Scientist: I have a nanobody designed against a bacterial DUF2325 domain-containing protein.

Target: MNIALLGGVKSLERKYKDIMKKHSCKVKLFNKYVPDMEKRMRSVDAVVLFSDTSSHKMVNTSQMMCKRKKIKMLRIKNGSISCLEESIAQLVEELRVCESCNLSPCQKKNAGCIK

Starting design: QVQLQESGGGLVQAGGSLRLSCAASGSRFVIFEMGWYRQAPGKEREFVAAIDIDGGTKYADSVKGRFTISRDNAKNTVYLQMNSLKPEDTAVYYCAVDTGSRRGYDYWGQGTQVTVSS

Computed backbone of the complex, before any changes:
Amino acid sequence: MNIALLGGVKSLERKYKDIMKKHSCKVKLFNKYVPDMEKRMRSVDAVVLFSDTSSHKMVNTSQMMCKRKKIKMLRIKNGSISCLEESIAQLVEELRVCESCNLSPCQKKNAGCIK
Amino acid sequence: QVQLQESGGGLVQAGGSLRLSCAASGSRFVIFEMGWYRQAPGKEREFVAAIDIDGGTKYADSVKGRFTISRDNAKNTVYLQMNSLKPEDTAVYYCAVDTGSRRGYDYWGQGTQVTVSS
């Protein structure tokens, strides 16, 4: 599962990578918006945005990109390690359930959309 | 998992007003768009109004000038103010949200009945 982390605290990047590896996720880190970000993110399954440590431009641009490209986005207020770890466990579970569901809308019903 | 709770439906005289609300709960995902659809008996479900995360709005031509959509991002709640109601507005109104699904709106409410009597 490929996850992009947007914003965050630069001094914590190794810890972010360790948490993501623990949850079997490949990670791309983006501290700031770059012009070719959409191209660099074409293979990601979801985005985590650290909103309190991201510029207004990063927040607005990344939200519009994820809307246009149909990429789920999780917003975390601050770049704390405990917030990331708690949120990523739920994100991985939600993505796993939704990928196995072919129903519209996707709903959880005794493990949701699982066959 | 997103849960949608609709409220505000009911019976109203033609020319009257109703305000629908829909609160989304249980999701850590960003909700990129929230909207309202309606379905009258024997008809296909049709778009009514939508509002995106940046406040941009869209309306069906049949409701422009009479209906106003708004959202409270802090509460993940969308509102539909329906003024100058007509019998033709009678339908079940459904709230829907888009969290980045490839199929557009990926969570739907149970619907709330709006009945406009003449």

How does it sit?

Colleague: All structures and binding outcomes here are computed, not measured. Numbering is sequential along each chain, without an antibody scheme.

In CDR1, binder Val30 pairs backbones with target Met73, while binder Phe29 rests against target Lys72, Leu91 and Glu94. Binder Asp52, Asp98 and Asp106 form salt bridges with target Lys67, Lys70 and Lys72, respectively.

Scientist: Binder Phe32, in CDR1, lies against target Gln63, Cys66 and Lys67. Is the design improved by Phe32Tyr?

Colleague: It appears not; predicted binding hardly changes. The pose shifts, and tyrosine trades the Gln63 contact for a hydrogen bond to target Ile71's backbone, perhaps an even exchange. The starting design remains the template, our best so far.

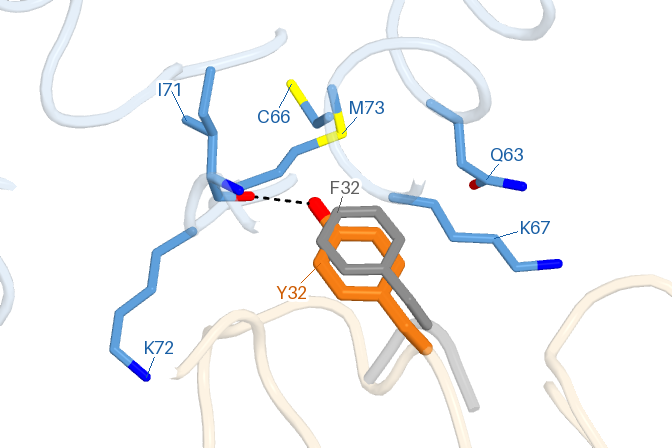
Phe32Tyr near target Gln63, Cys66, Lys67 and Ile71, with the old side chain gray, the new orange and target residues blue. Here and below, any dashes link polar atoms that lie close in one sampled model; the text follows the consensus of the predictions, so the two can differ.

Scientist: In CDR3, Thr99 hydrogen-bonds to target Lys72. Characterise the outcome of Thr99Lys.

Colleague: Impaired binding is predicted. The new lysine only grazes Lys72, plausibly because like charges repel. In the shifted pose, binder Phe29 reaches target Leu95, but binder Arg28 and Asp106 lose their salt bridges.

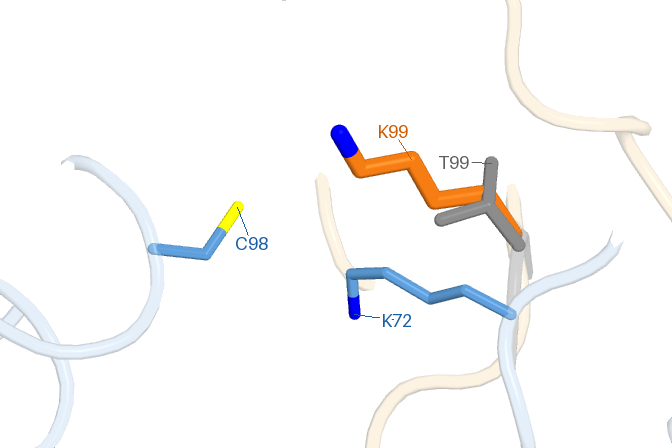
Thr99Lys beside target Lys72 and Cys98.

Scientist: CDR3's Arg102 skims target Lys69 and Lys70. Would Arg102His help or hurt?

Colleague: Neither, really, in the prediction. Histidine settles against Lys70, apparently adding too little to matter, so arginine stays.

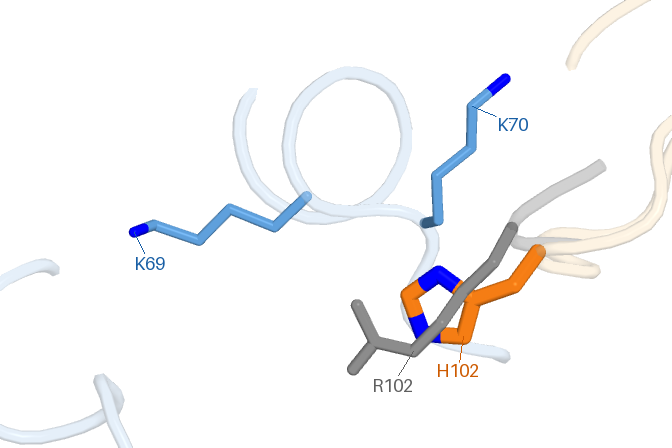
Arg102His with target Lys69 and Lys70.

Scientist: Its neighbour Ser101 brushes target Lys70 and Lys72. Would ordering Ser101Val give me a better binder?

Colleague: No, a far worse one is expected, with no reliable pose. Serine's light contacts don't explain that; the loop may tolerate a branched, nonpolar side chain poorly.

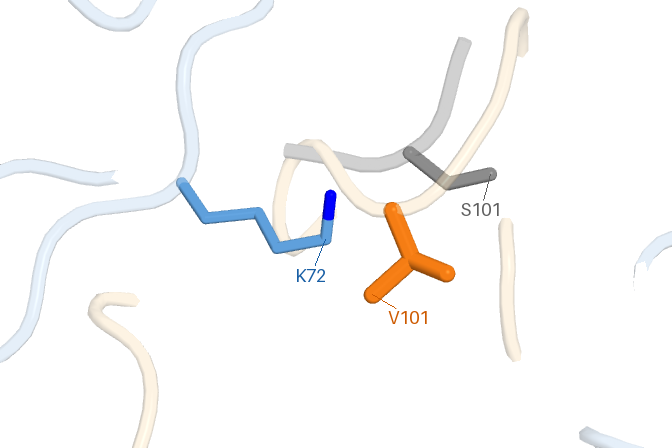
Ser101Val next to target Lys72.

Scientist: Is the binder improved by Asp98Thr, replacing the CDR3 partner of target Lys70?

Colleague: It appears not; computed binding is about the same. The pose moves and threonine finds no lasting contact, suggesting that this salt bridge is dispensable here. The template keeps aspartate.

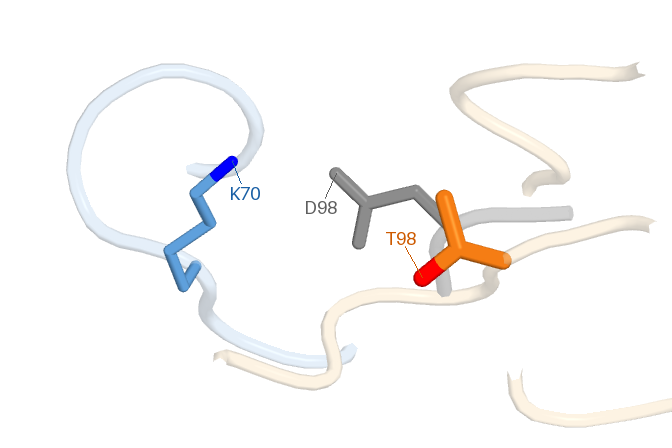
Asp98Thr alongside target Lys70.

Scientist: CDR3's Arg103 lightly touches the target from Cys101 to Ser104. Characterise the outcome of Arg103Leu.

Colleague: Severely impaired binding is predicted, and the nanobody has no dependable placement. Such faint contacts don't account for it, though arginine's charge or polarity might support the loop.

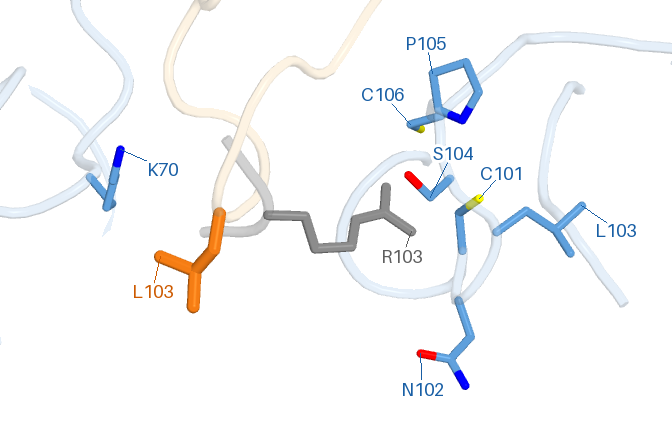
Arg103Leu laid onto the earlier design's pose, near target Lys70 and Cys101 through Cys106.

Scientist: In CDR2, Asp52 pairs with target Lys67. Would Asp52Glu help or hurt?

Colleague: Neither, as modelled. Glutamate keeps the salt bridge and lies along the lysine in a shifted pose. Either acid's length seems to serve, and the template stands.

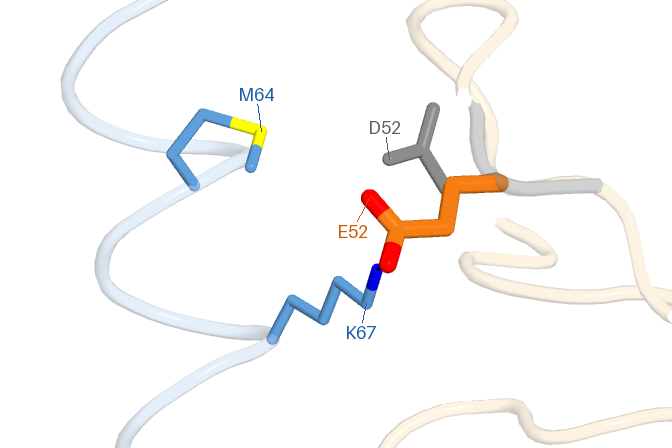
Asp52Glu near target Met64 and Lys67.

Scientist: CDR1's Arg28 rests on target Leu74, forms a salt bridge with Glu86 and hydrogen-bonds to Ser87 and Gln90. Would ordering Arg28Phe give me a better binder?

Colleague: Yes, a better one is predicted, and it becomes the template. The pose adjusts, placing the ring against target Leu74, Glu86 and Ser87. The residue's backbone now hydrogen-bonds to target Gln90 and the backbone of Arg75. Removing arginine may let CDR1 pair more fully with that strand.

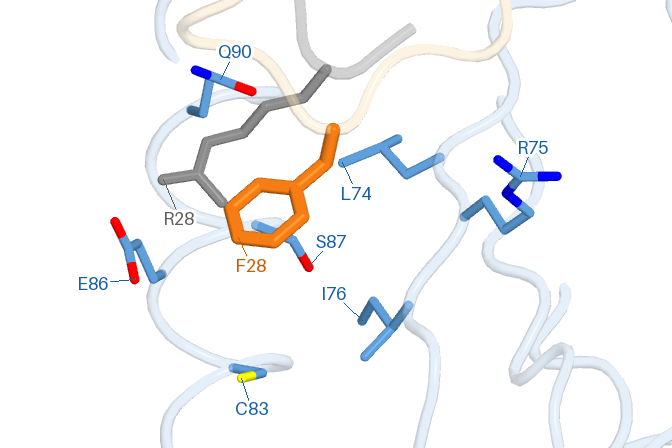
Arg28Phe among target Leu74, Arg75, Glu86, Ser87 and Gln90.

Scientist: Gly100, in CDR3, scarcely meets target Lys70, Ile71 and Lys72. Is this template improved by Gly100Asn?

Colleague: It appears so; predicted binding strengthens. Asparagine hydrogen-bonds to target Lys70 and the backbones of Cys66 and Ile71, and nestles against Lys70 and Ile71. Its amide probably anchors the loop. As the pose shifts, binder Asp54 gains a salt bridge to target Lys67, while binder Ser101 and Thr99's backbone bond to target Lys72. The template now carries both swaps.

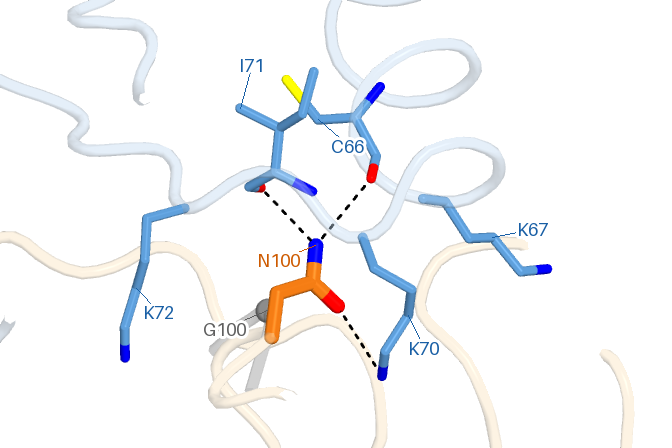
Gly100Asn with target Cys66, Lys70, Ile71 and Lys72.

Scientist: Binder Phe28 lies against target Leu74, Glu86 and Ser87. Characterise the outcome of Phe28Thr.

Colleague: Essentially unchanged binding is predicted. In a shifted pose, threonine keeps the backbone bond with target Arg75 and hydrogen-bonds to Ser87. The ring seems optional, although the template retains it.

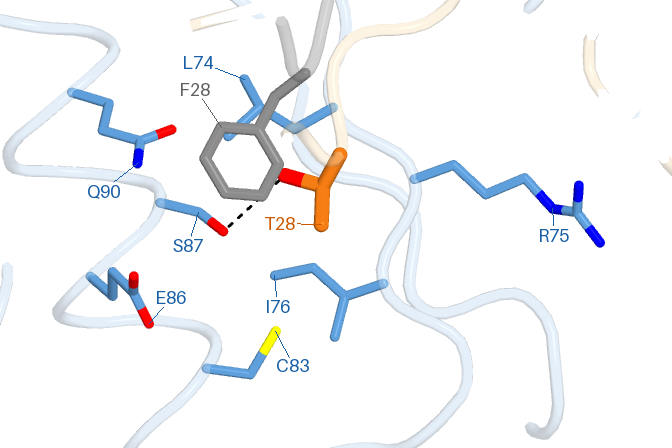
Phe28Thr near target Leu74, Arg75 and Ser87.

Scientist: Binder Ser101 now hydrogen-bonds to target Lys72. Would Ser101Trp help or hurt?

Colleague: Hurt, by the prediction. Tryptophan spreads over target Lys72, Glu94, Leu95, Cys98 and Cys106 but loses the hydrogen bond. Together with the valine round, this suggests a small polar residue suits the position better than added nonpolar surface.

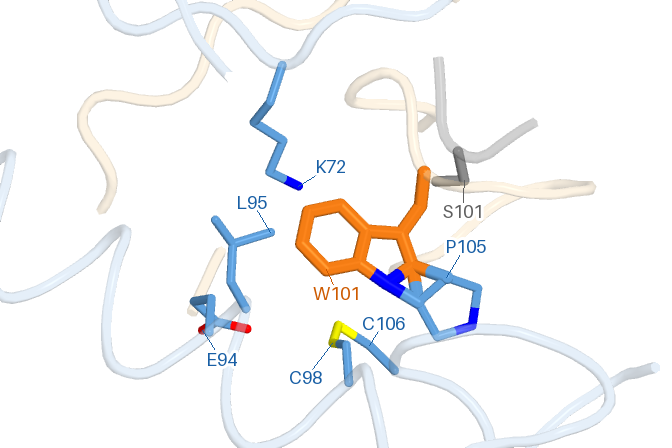
Ser101Trp among target Lys72, Glu94, Leu95, Cys98 and Cys106.

Scientist: Binder Asn100 bonds to target Cys66, Lys70 and Ile71. Would ordering Asn100Lys give me a better binder?

Colleague: No, a much worse one is expected, without a trustworthy pose. Lysine probably forfeits the amide's bonds while bringing positive charge near target Lys70 and Lys72.

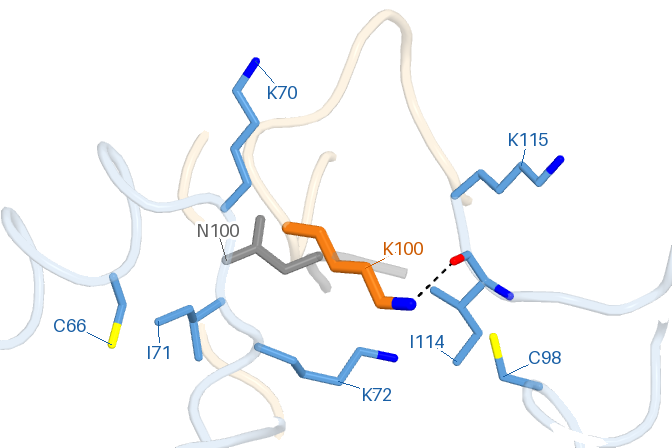
Asn100Lys beside target Cys66, Lys70, Ile71 and Lys72.

Scientist: Is the binder improved by Phe28Val, replacing the ring that meets target Leu74, Glu86 and Ser87?

Colleague: It appears not; modelled binding worsens. Valine keeps the Leu74 contact and the backbone bond with target Arg75. However, binder residues 27 to 29 lose contacts with target Gln90, a possible cause, and binder Thr99 loses its backbone bond to target Lys72.

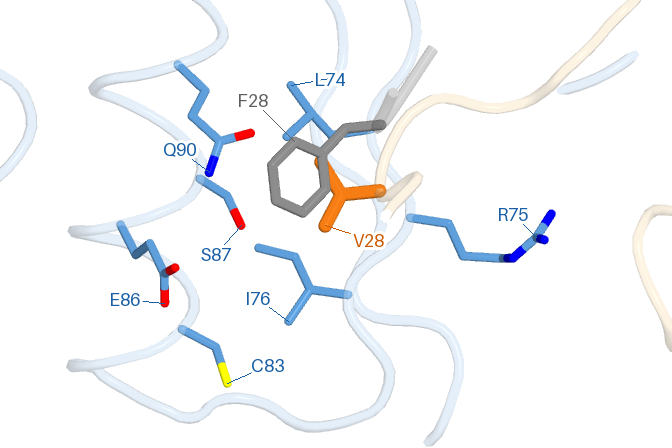
Phe28Val with target Leu74, Arg75 and Gln90.

Scientist: Binder Phe28 also bonds through its backbone to target Arg75 and Gln90. Characterise the outcome of Phe28Ser.

Colleague: Predicted binding is about level, so phenylalanine stays. Serine retains only the Arg75 bond, and binder Thr99's backbone bond goes again, so that loss alone can't explain valine. Small polar residues may suit this partly polar patch better than a small nonpolar one.

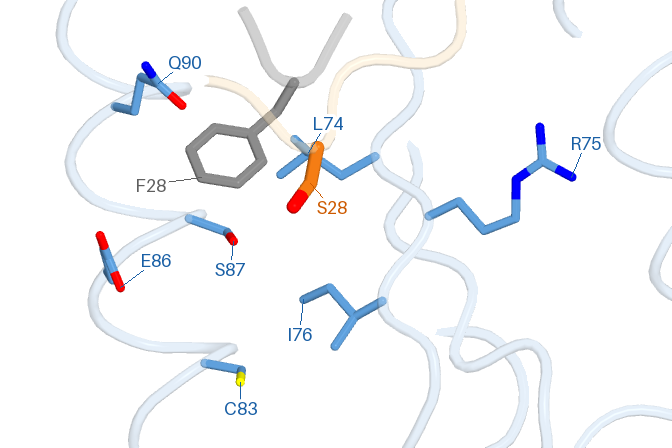
Phe28Ser near target Arg75, Glu86, Ser87 and Gln90.

Scientist: Binder Phe32 now touches target Gln63, Cys66, Lys67 and Met73. Would Phe32Tyr help or hurt on this template?

Colleague: It is predicted to hurt badly, though it was neutral earlier. Tyrosine keeps those contacts, but binder Ser101 and Thr99's backbone lose their bonds to target Lys72. Binder Asn100 now holds the target Ile71 backbone that tyrosine reached before, so the hydroxyl may crowd CDR3.

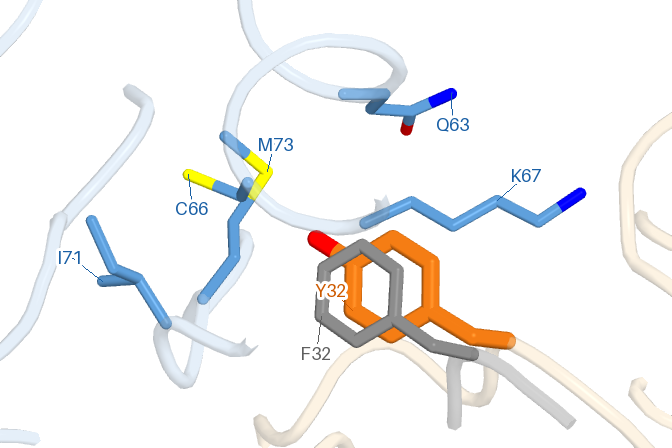
Phe32Tyr among target Gln63, Cys66, Lys67, Ile71 and Met73.

Scientist: CDR3's Asp106 forms a salt bridge with target Lys72 and sits near the like charge of target Glu94. Would ordering Asp106Tyr give me a better binder?

Colleague: Yes, a better binder is predicted, and the swap is kept. Tyrosine only brushes target Gln107 and Ala111. However, the pose shifts: binder Phe28 gains packing with target Cys83 and Gln90, and binder Arg102 forms a salt bridge with target Glu99. Relieving repulsion from Glu94 may allow that better fit.

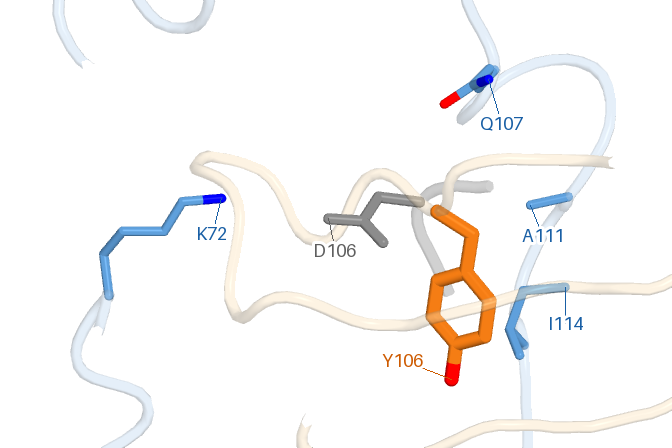
Asp106Tyr near target Lys72, Gln107 and Ala111.

Scientist: Which design is best overall?

Colleague: Arg28Phe + Gly100Asn + Asp106Tyr, which has a confidently modelled interface and is predicted to bind far better than the start.

Final design: QVQLQESGGGLVQAGGSLRLSCAASGSFFVIFEMGWYRQAPGKEREFVAAIDIDGGTKYADSVKGRFTISRDNAKNTVYLQMNSLKPEDTAVYYCAVDTNSRRGYYYWGQGTQVTVSS

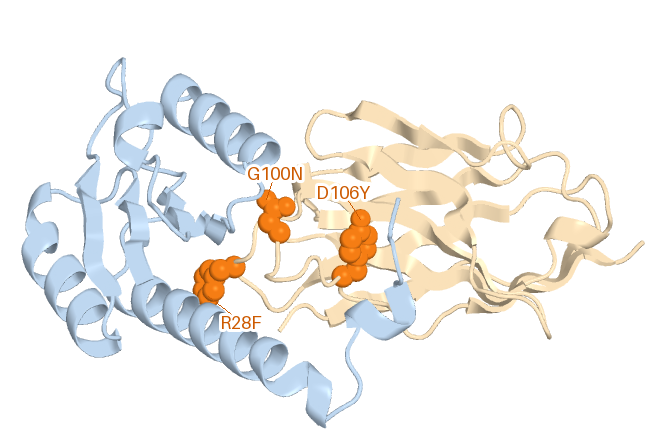
The whole final complex, target pale blue and binder pale orange, with the side chains of Arg28Phe + Gly100Asn + Asp106Tyr as orange spheres.

Scientist: What does this target want from a binder?

Colleague: The predictions favor a CDR1 whose residues 28 and 30 pair backbones with target Arg75 and Met73, with binder Phe29 and Phe32 supplying aromatic packing. Position 28 accepts phenylalanine, threonine or serine; arginine and valine fare worse than phenylalanine.

Around the target's lysines, they favor acidic and neutral polar groups. Binder Asp52 and Asp54 meet target Lys67, binder Asn100 bonds to the target's backbone, and binder Thr99 and Ser101 hold target Lys72. At binder position 106, tyrosine is preferred to an acid close to target Glu94.

On the binder, they disfavor lysine at 99 or 100, valine or tryptophan at 101, leucine in place of Arg103, and tyrosine at 32 once Phe28 and Asn100 are present.